# Minibinder variants against an HTH hxlR-type domain-containing protein

Target, an HTH hxlR-type domain-containing protein from Bacillota: MENNCCGFSCPVEATIQLIGGKYKAVILWHLMNKTLRYSEIHKLIPKATDKMLAQQLRELEKDGLINRKVYPVVPPKTEYSLTEFGKTLTPILDELCNWGENYLLQK

Starting minibinder: MSALEFLTMLANMNSRELRGALRMVRAGGRRDARRIRRELGGERRRRALRSLAMKWRAFELLLEAVIRQIEEMEAEEEEAAG

A model of the two together, with the target as the first chain:
């Protein structure tokens, strides 16, 4: 049953861990083909606390999925965009959404 | 529903709702596996079960990671609230 490479869960598990957070997938989706300021992202996810949103963004940056650009102005301006690596994950997100709808949207 | 609407729905779920979603995914995967075993045979069955297991496991892992992060957030709030 199991194939000989990494098994069927190994590369999938690694990929999902990169996007596995309360707001990570939503953030990545909003950054598709866009550069957004912190305040703009927060307006798109208004239920997120500043603490959680900042933590999610920090983790995405640490994992190499988004760029954070800080402009040296007063007040400071921070912008976010997908890295090239992050862009490769958006088709995976689309597939997961299509698949998940089959199981979760029974009403 | 659009991918954005779906992802937003998941992001707005609390830990109880997400655990319910996880149960639905697990039950759905089991139902699909039973259907595949009943309806297909040989190599087609094996490929179908492998494809199902991979997609099912991926979504299961996503839900588990989101639940873990919510529980971490709730624990931090309890500590901060003192």
């Amino acid at each position: 049953m199991e194939n000989n490479c990494c098994g069927f869960s190994c590369p999938v598990e690694a990929t999902i861990q990169l996007i596995g957070g309360k707001y990570k997938a939503v953030i990545l989706w909003h950054l598709m083909n866009k550069t957004l300021r912190y305040s703009e992202i927060h307006k798109l996810i208004p239920k997120a606390t500043d603490k959680m949103l900042a933590q999610q963004l920090r983790e995405l940056e640490k994992d190499g999925l988004i760029n954070r650009k800080v402009y040296p102005v007063v007040p400071p301006k921070t912008e976010y965009s997908l890295t090239e690596f992050g862009k490769t994950l958006t088709p995976i997100l689309d597939e997961l959404c299509n698949w998940g709808e089959n199981y979760l949207l029974q009403k | 529903m659009s991918a954005l609407e779906f992802l937003t729905m998941l992001a707005n779920m609390n830990s109880r709702e997400l655990r319910g979603a996880l149960r639905m995914v697990r039950a759905g995967g089991r139902r699909d596996a039973r259907r595949i075993r009943r309806e297909l045979g040989g190599e087609r069955r094996r490929r179908a079960l492998r494809s199902l297991a991979m997609k099912w496991r991926a979504f299961e892992l996503l839900l588990e990671a989101v639940i873990r992060q919510i529980e971490e957030m709730e624990a931090e709030e309890e500590e901060a609230a003192g």

Every structure and outcome below was predicted by computer rather than measured.

## Candidate 1: Q69A

In binder helix 3, Q69 hydrogen-bonded to the target's Q56, E59 and K22 backbone. Put simply, Q69A was predicted to make the binder stick less tightly, and it was dropped. The mutant could not be placed reliably on the target, so the reason is uncertain, though alanine's side chain cannot make those bonds.

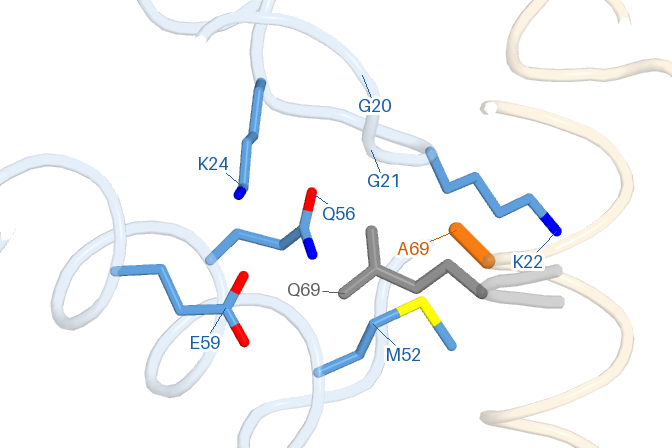
Q69A near target K22, Q56 and E59, with the old side chain gray, the new one orange and target residues blue. These views use one predicted model apiece and draw its polar contacts as dashes; only those that persist from model to model count as bonds in the text.

## Candidate 2: V66Y and Q69D

One turn from Q69, binder V66 rested against target G21 and K22. Once V66Y and Q69D were in the sequence, predicted affinity was higher, making this the best design so far. Y66 also covered target G20, while D69 kept the bonds to Q56 and the K22 backbone. Glycines probably leave room for a ring, but neither mutation was tested alone.

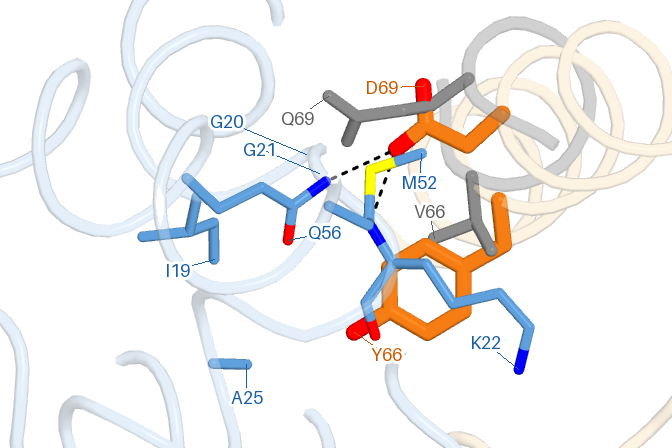
V66Y and Q69D beside target G20, G21, K22 and Q56.

## Candidate 3: L7F

Binder L7, in helix 1, touched target A25, V26, W29 and C97. With L7F, modelled binding was stronger than in the best design so far, and the mutation was kept. F7 retained A25 and traded the others for target L93 and L96, suggesting that the larger ring reached a better hydrophobic seat.

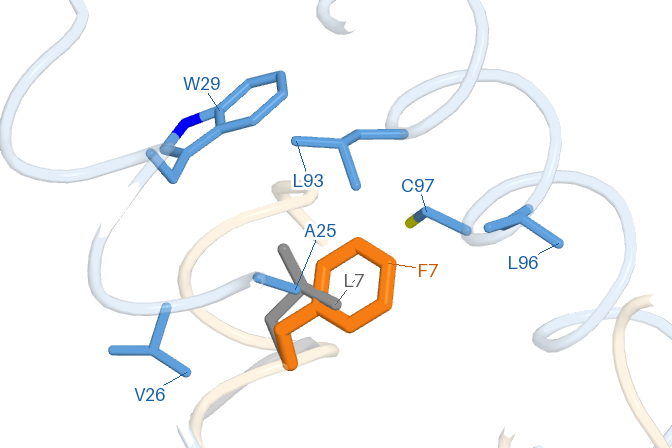
L7F among target A25, W29, L93 and L96.

## Candidate 4: L4V, N12Y and D32E

In binder helix 1, L4 touched target W29 and H30, and N12 met K47; in helix 2, D32 hydrogen-bonded to target Y103. According to the model, L4V, N12Y and D32E together likely diminished binding, so they were dropped. V4 kept its partners and Y12 added target Y23 and I45, but E32 only grazed Y103, and binder L10 and M13 lost backbone bonds to target K22. Either loss might explain the result.

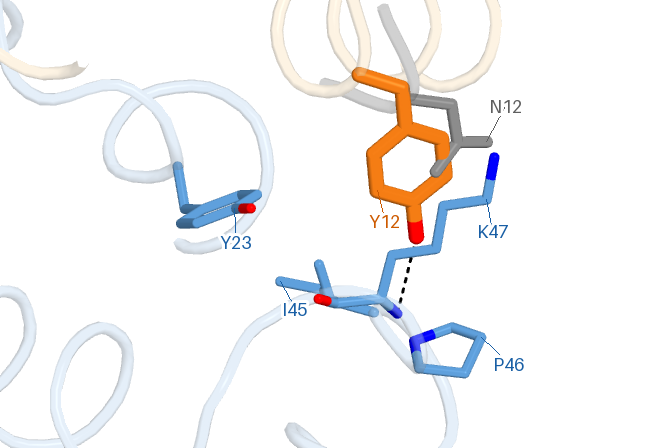
N12Y near target Y23, I45 and K47.

## Candidate 5: L10E

The backbone of binder L10, in helix 1, hydrogen-bonded to target K22. With L10E engineered in, the binder was a looser predicted partner, so leucine stayed. The bond survived, although binder V25 lost target L104. The contacts offered no clear explanation.

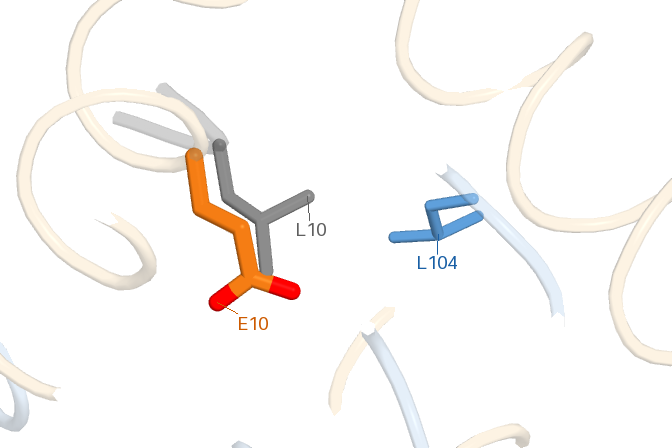
L10E, shown with target L104.

## Candidate 6: M73Y

Binder M73, in helix 3, lay against target Y23 and M52. In short, M73Y loosened the predicted grip and was discarded. Y73 touched only target T49, and binder L10 and D69 lost some contact with target K22. The rigid ring probably could not settle where flexible methionine had.

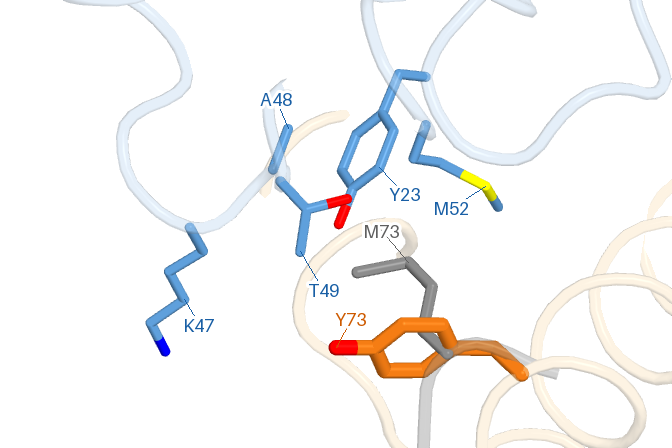
M73Y near target Y23, T49 and M52.

## Candidate 7: I70S

Binder I70, in helix 3, leaned on target K22. Once I70S was in place, computed affinity rose, and the mutation was carried forward. S70 hydrogen-bonded to K22, while binder L10 and A11 lost their backbone bonds to it. A hydroxyl plausibly suited the lysine's charged tip better than a hydrocarbon did.

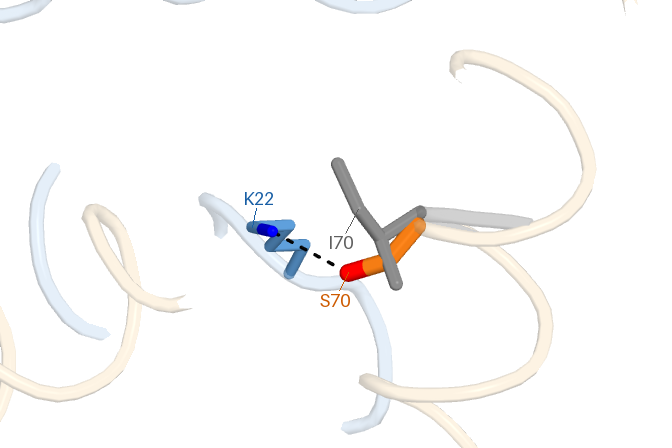
I70S beside target K22.

## Candidate 8: K55F

Binder K55, in helix 3, touched target W99. The K55F variant was predicted to bind about as strongly as the best design so far and was not kept. F55 added target E95 and L96, but the wider contact apparently brought little.

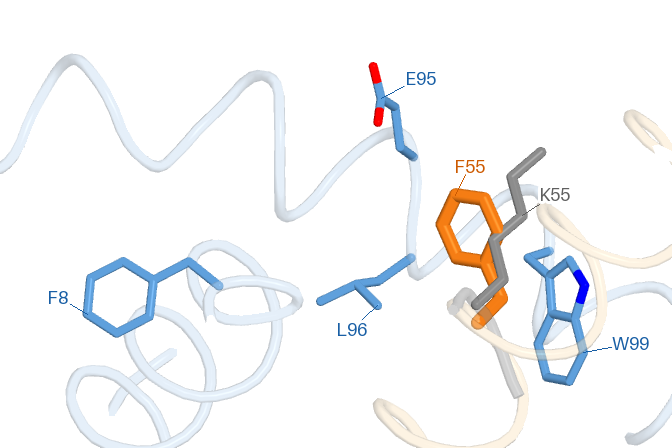
K55F near target E95, L96 and W99.

## Candidate 9: E76D

Late in helix 3, binder E76 formed a salt bridge with target K51. By the model's account, E76D likely had little effect on binding, and E76 stayed. The bridge persisted, suggesting that either acidic side chain could reach.

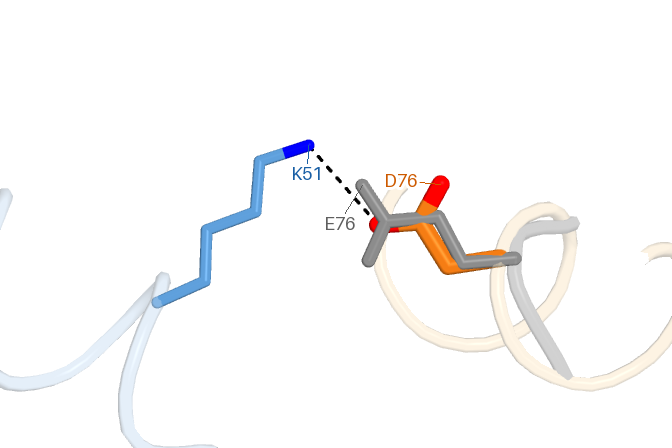
E76D beside target K51.

## Candidate 10: N12E

Binder N12 touched target K47 and made a backbone hydrogen bond to it. With N12E built in, the target was expected to find an essentially unchanged partner, so N12 remained. E12 still touched K47 but lost the bond, and no salt bridge formed despite the opposite charges.

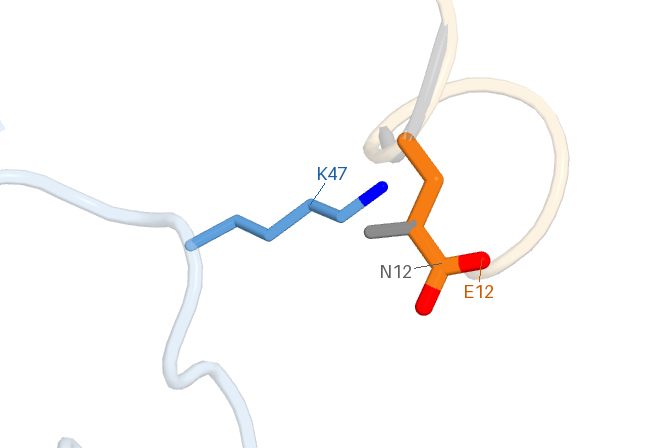
N12E beside target K47.

## Candidate 11: F6A and F59V

Binder F6, in helix 1, covered target C97, G100, E101 and L104; F59, in helix 3, covered L96, W99, G100 and L104. Put simply, F6A with F59V made the modelled binder stick less tightly, and both were dropped. A6 scarcely reached C97, and V59 kept only W99. Lost hydrophobic packing was the likely cause, though each mutation's share is unknown.

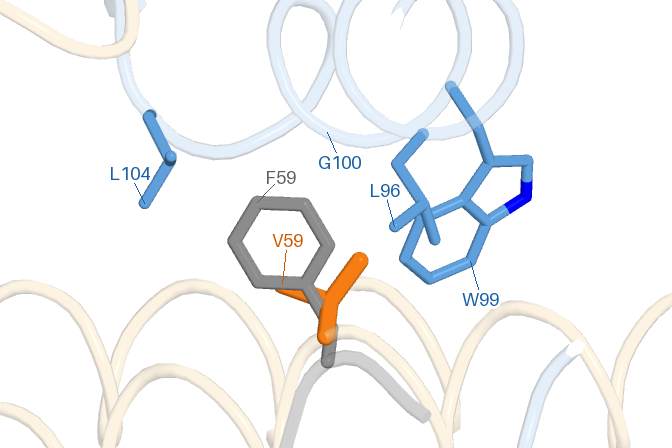
F59V near target L96, W99, G100 and L104.

## Candidate 12: S51D, F59L and E74D

Unlike F59, binder S51 and E74 in helix 3 had no lasting target contacts. With S51D, F59L and E74D in the sequence, predicted affinity was about unchanged, and the set was not adopted. Neither aspartate engaged the target. L59 met target W99, G100 and Y103, apparently an adequate substitute for the ring.

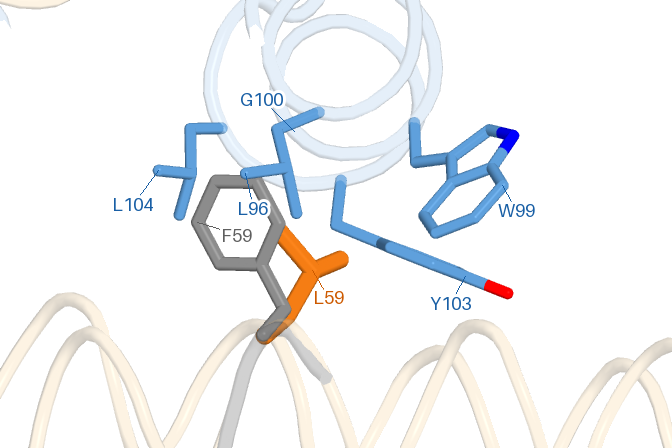
F59L near target W99, G100 and Y103.

## Candidate 13: M13Y

Binder M13, in the loop after helix 1, hydrogen-bonded through its backbone to target K22. On evaluation, M13Y roughly matched the best design so far in predicted binding and was set aside. Y13 kept the bond, which presumably depended little on the side chain.

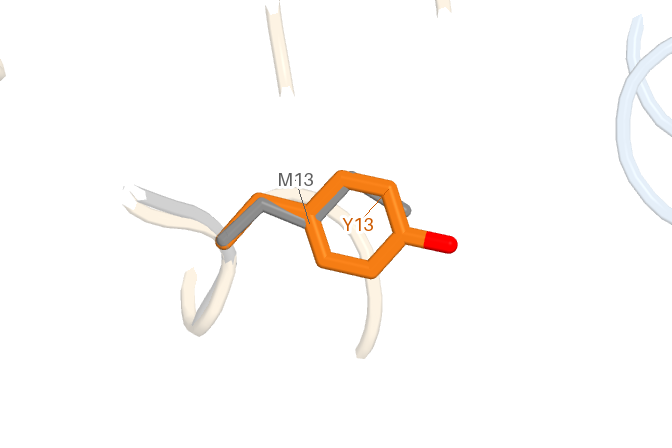
M13Y, with no target residue near enough to draw.

## Candidate 14: F59L

Binder F59 still lay against target L96, W99, G100 and L104. The model indicated that F59L alone likely left binding much the same, so F59 stayed. L59 exchanged L96 and L104 for target Y103, while binder F7 picked up L96 and binder M54 reached W99, perhaps compensating.

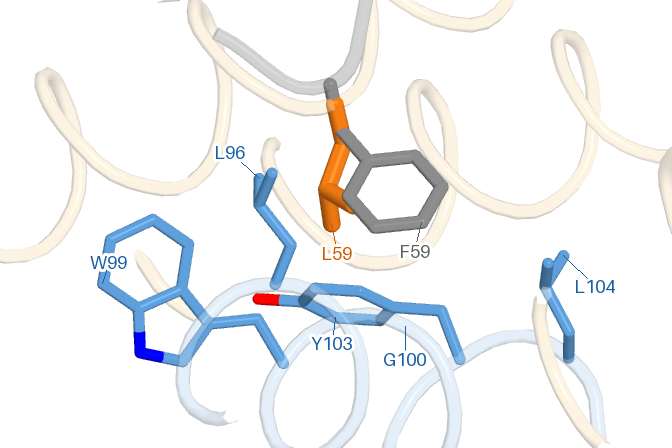
F59L among target L96, W99, Y103 and L104.

## Candidate 15: M24L and F59L

Binder M24, in helix 2, shared target L104 with F59. Carrying M24L and F59L, the binder was predicted to be much the same partner, and the pair was not kept. L24 held L104, and L59 again shifted toward target Y103, so leucine seemed sufficient at both positions.

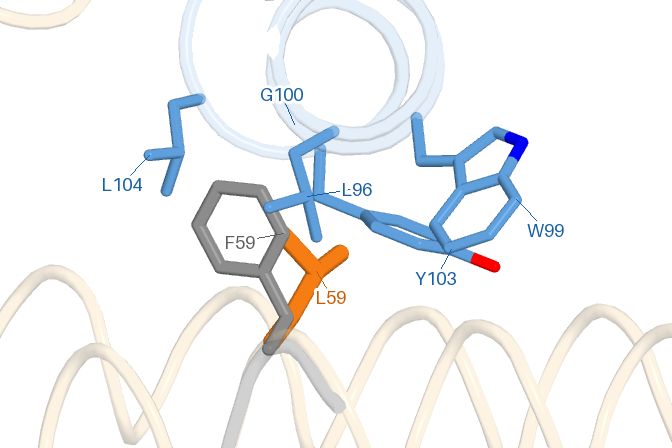
F59L with target W99, Y103 and L104.

## Candidate 16: G29A, F59L and M73E

Binder G29, in helix 2, grazed target Y103; F59 occupied the patch around target W99; and M73 touched target Y23, T49 and M52. In short, G29A, F59L and M73E tightened predicted binding, and all were carried forward.

A29 still only grazed Y103, and L59 sat as in earlier candidates. E73 kept methionine's partners, adding hydrogen bonds to Y23 and T49 and a salt bridge to target K22. This polar network is the likeliest explanation, since F59L alone was neutral, but M73E was never isolated.

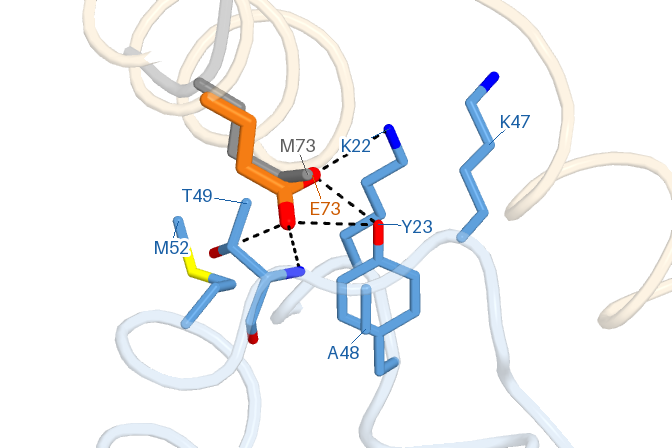
M73E among target K22, Y23, T49 and M52.

## Candidate 17: L61E and S70A

In binder helix 3, L61 touched target E13 and I16, and S70 hydrogen-bonded to target K22. Once L61E and S70A were introduced, computed affinity hardly moved, and neither was kept. E61 sat near the like-charged E13, A70 merely touched K22, and binder E73 lost its salt bridge. Regained backbone bonds from binder A11 and M13 to K22 may have offset these costs.

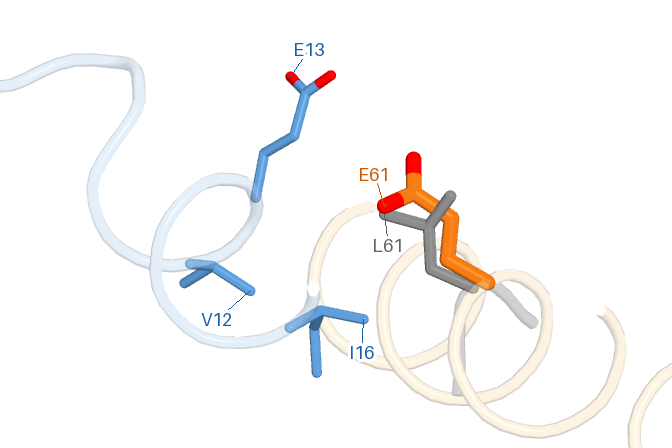
L61E near target V12, E13 and I16.

## Candidate 18: K55Y

Binder K55 still rested on target W99. The K55Y variant was computed to bind about as strongly as the best design so far, so lysine remained. Y55 added target V12 and E95, but binder M54 and A58 lost W99, suggesting that packing was merely redistributed.

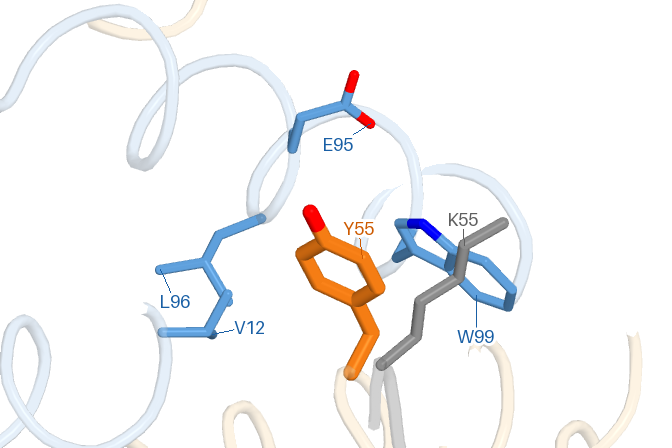
K55Y near target V12, E95 and W99.

## Candidate 19: A21V

Binder A21, in helix 2, touched target L104. Judging from the model, A21V likely made little difference to binding, and it was left out. V21 kept L104 while binder V25 lost it, possibly an even trade.

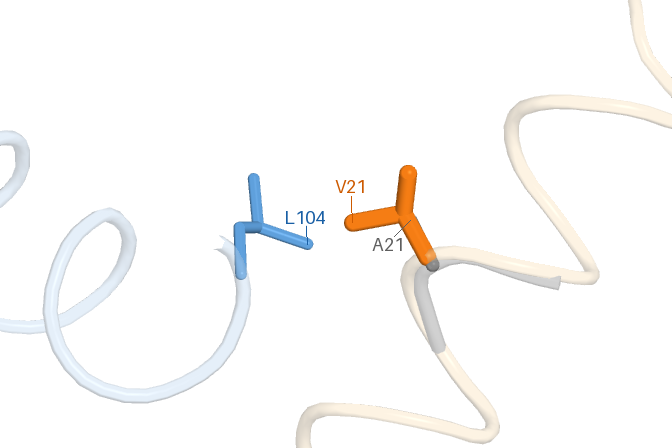
A21V beside target L104.

## The final design and what the target wants

The overall best design was candidate 16: MSALEFFTMLANMNSRELRGALRMVRAGARRDARRIRRELGGERRRRALRSLAMKWRALELLLEAYIRDSEEEEAEEEEAAG

It carried L7F, G29A, F59L, V66Y, Q69D, I70S and M73E, and its predicted binding ranked far above that of the start.

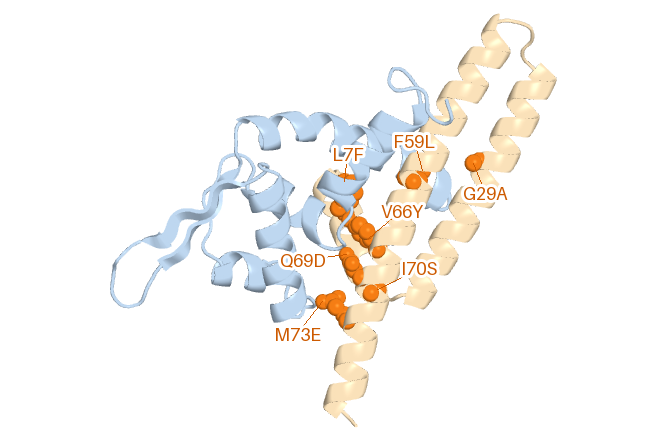
The final complex, with the target pale blue, the binder pale orange and side chains that differ from the start as orange spheres.

The predictions favored polar side chains around target K22, Y23, T49 and Q56, supplied by binder D69, S70 and E73, alongside Y66 lying over the target's G20 and G21. Of these, only serine's benefit was shown in isolation. Either acidic residue at binder position 76 paired with target K51.

Along the target helix from L93 to L104, they favored substantial hydrophobic side chains: phenylalanine over leucine at binder position 7, and F6 together with phenylalanine or leucine at 59. Extra bulk at binder positions 13, 21 and 55 brought no clear gain.

The predictions argued against shrinking binder positions 6 and 59 together, placing alanine at 69, glutamate at 10 or tyrosine at 73, and combining L4V, N12Y and D32E.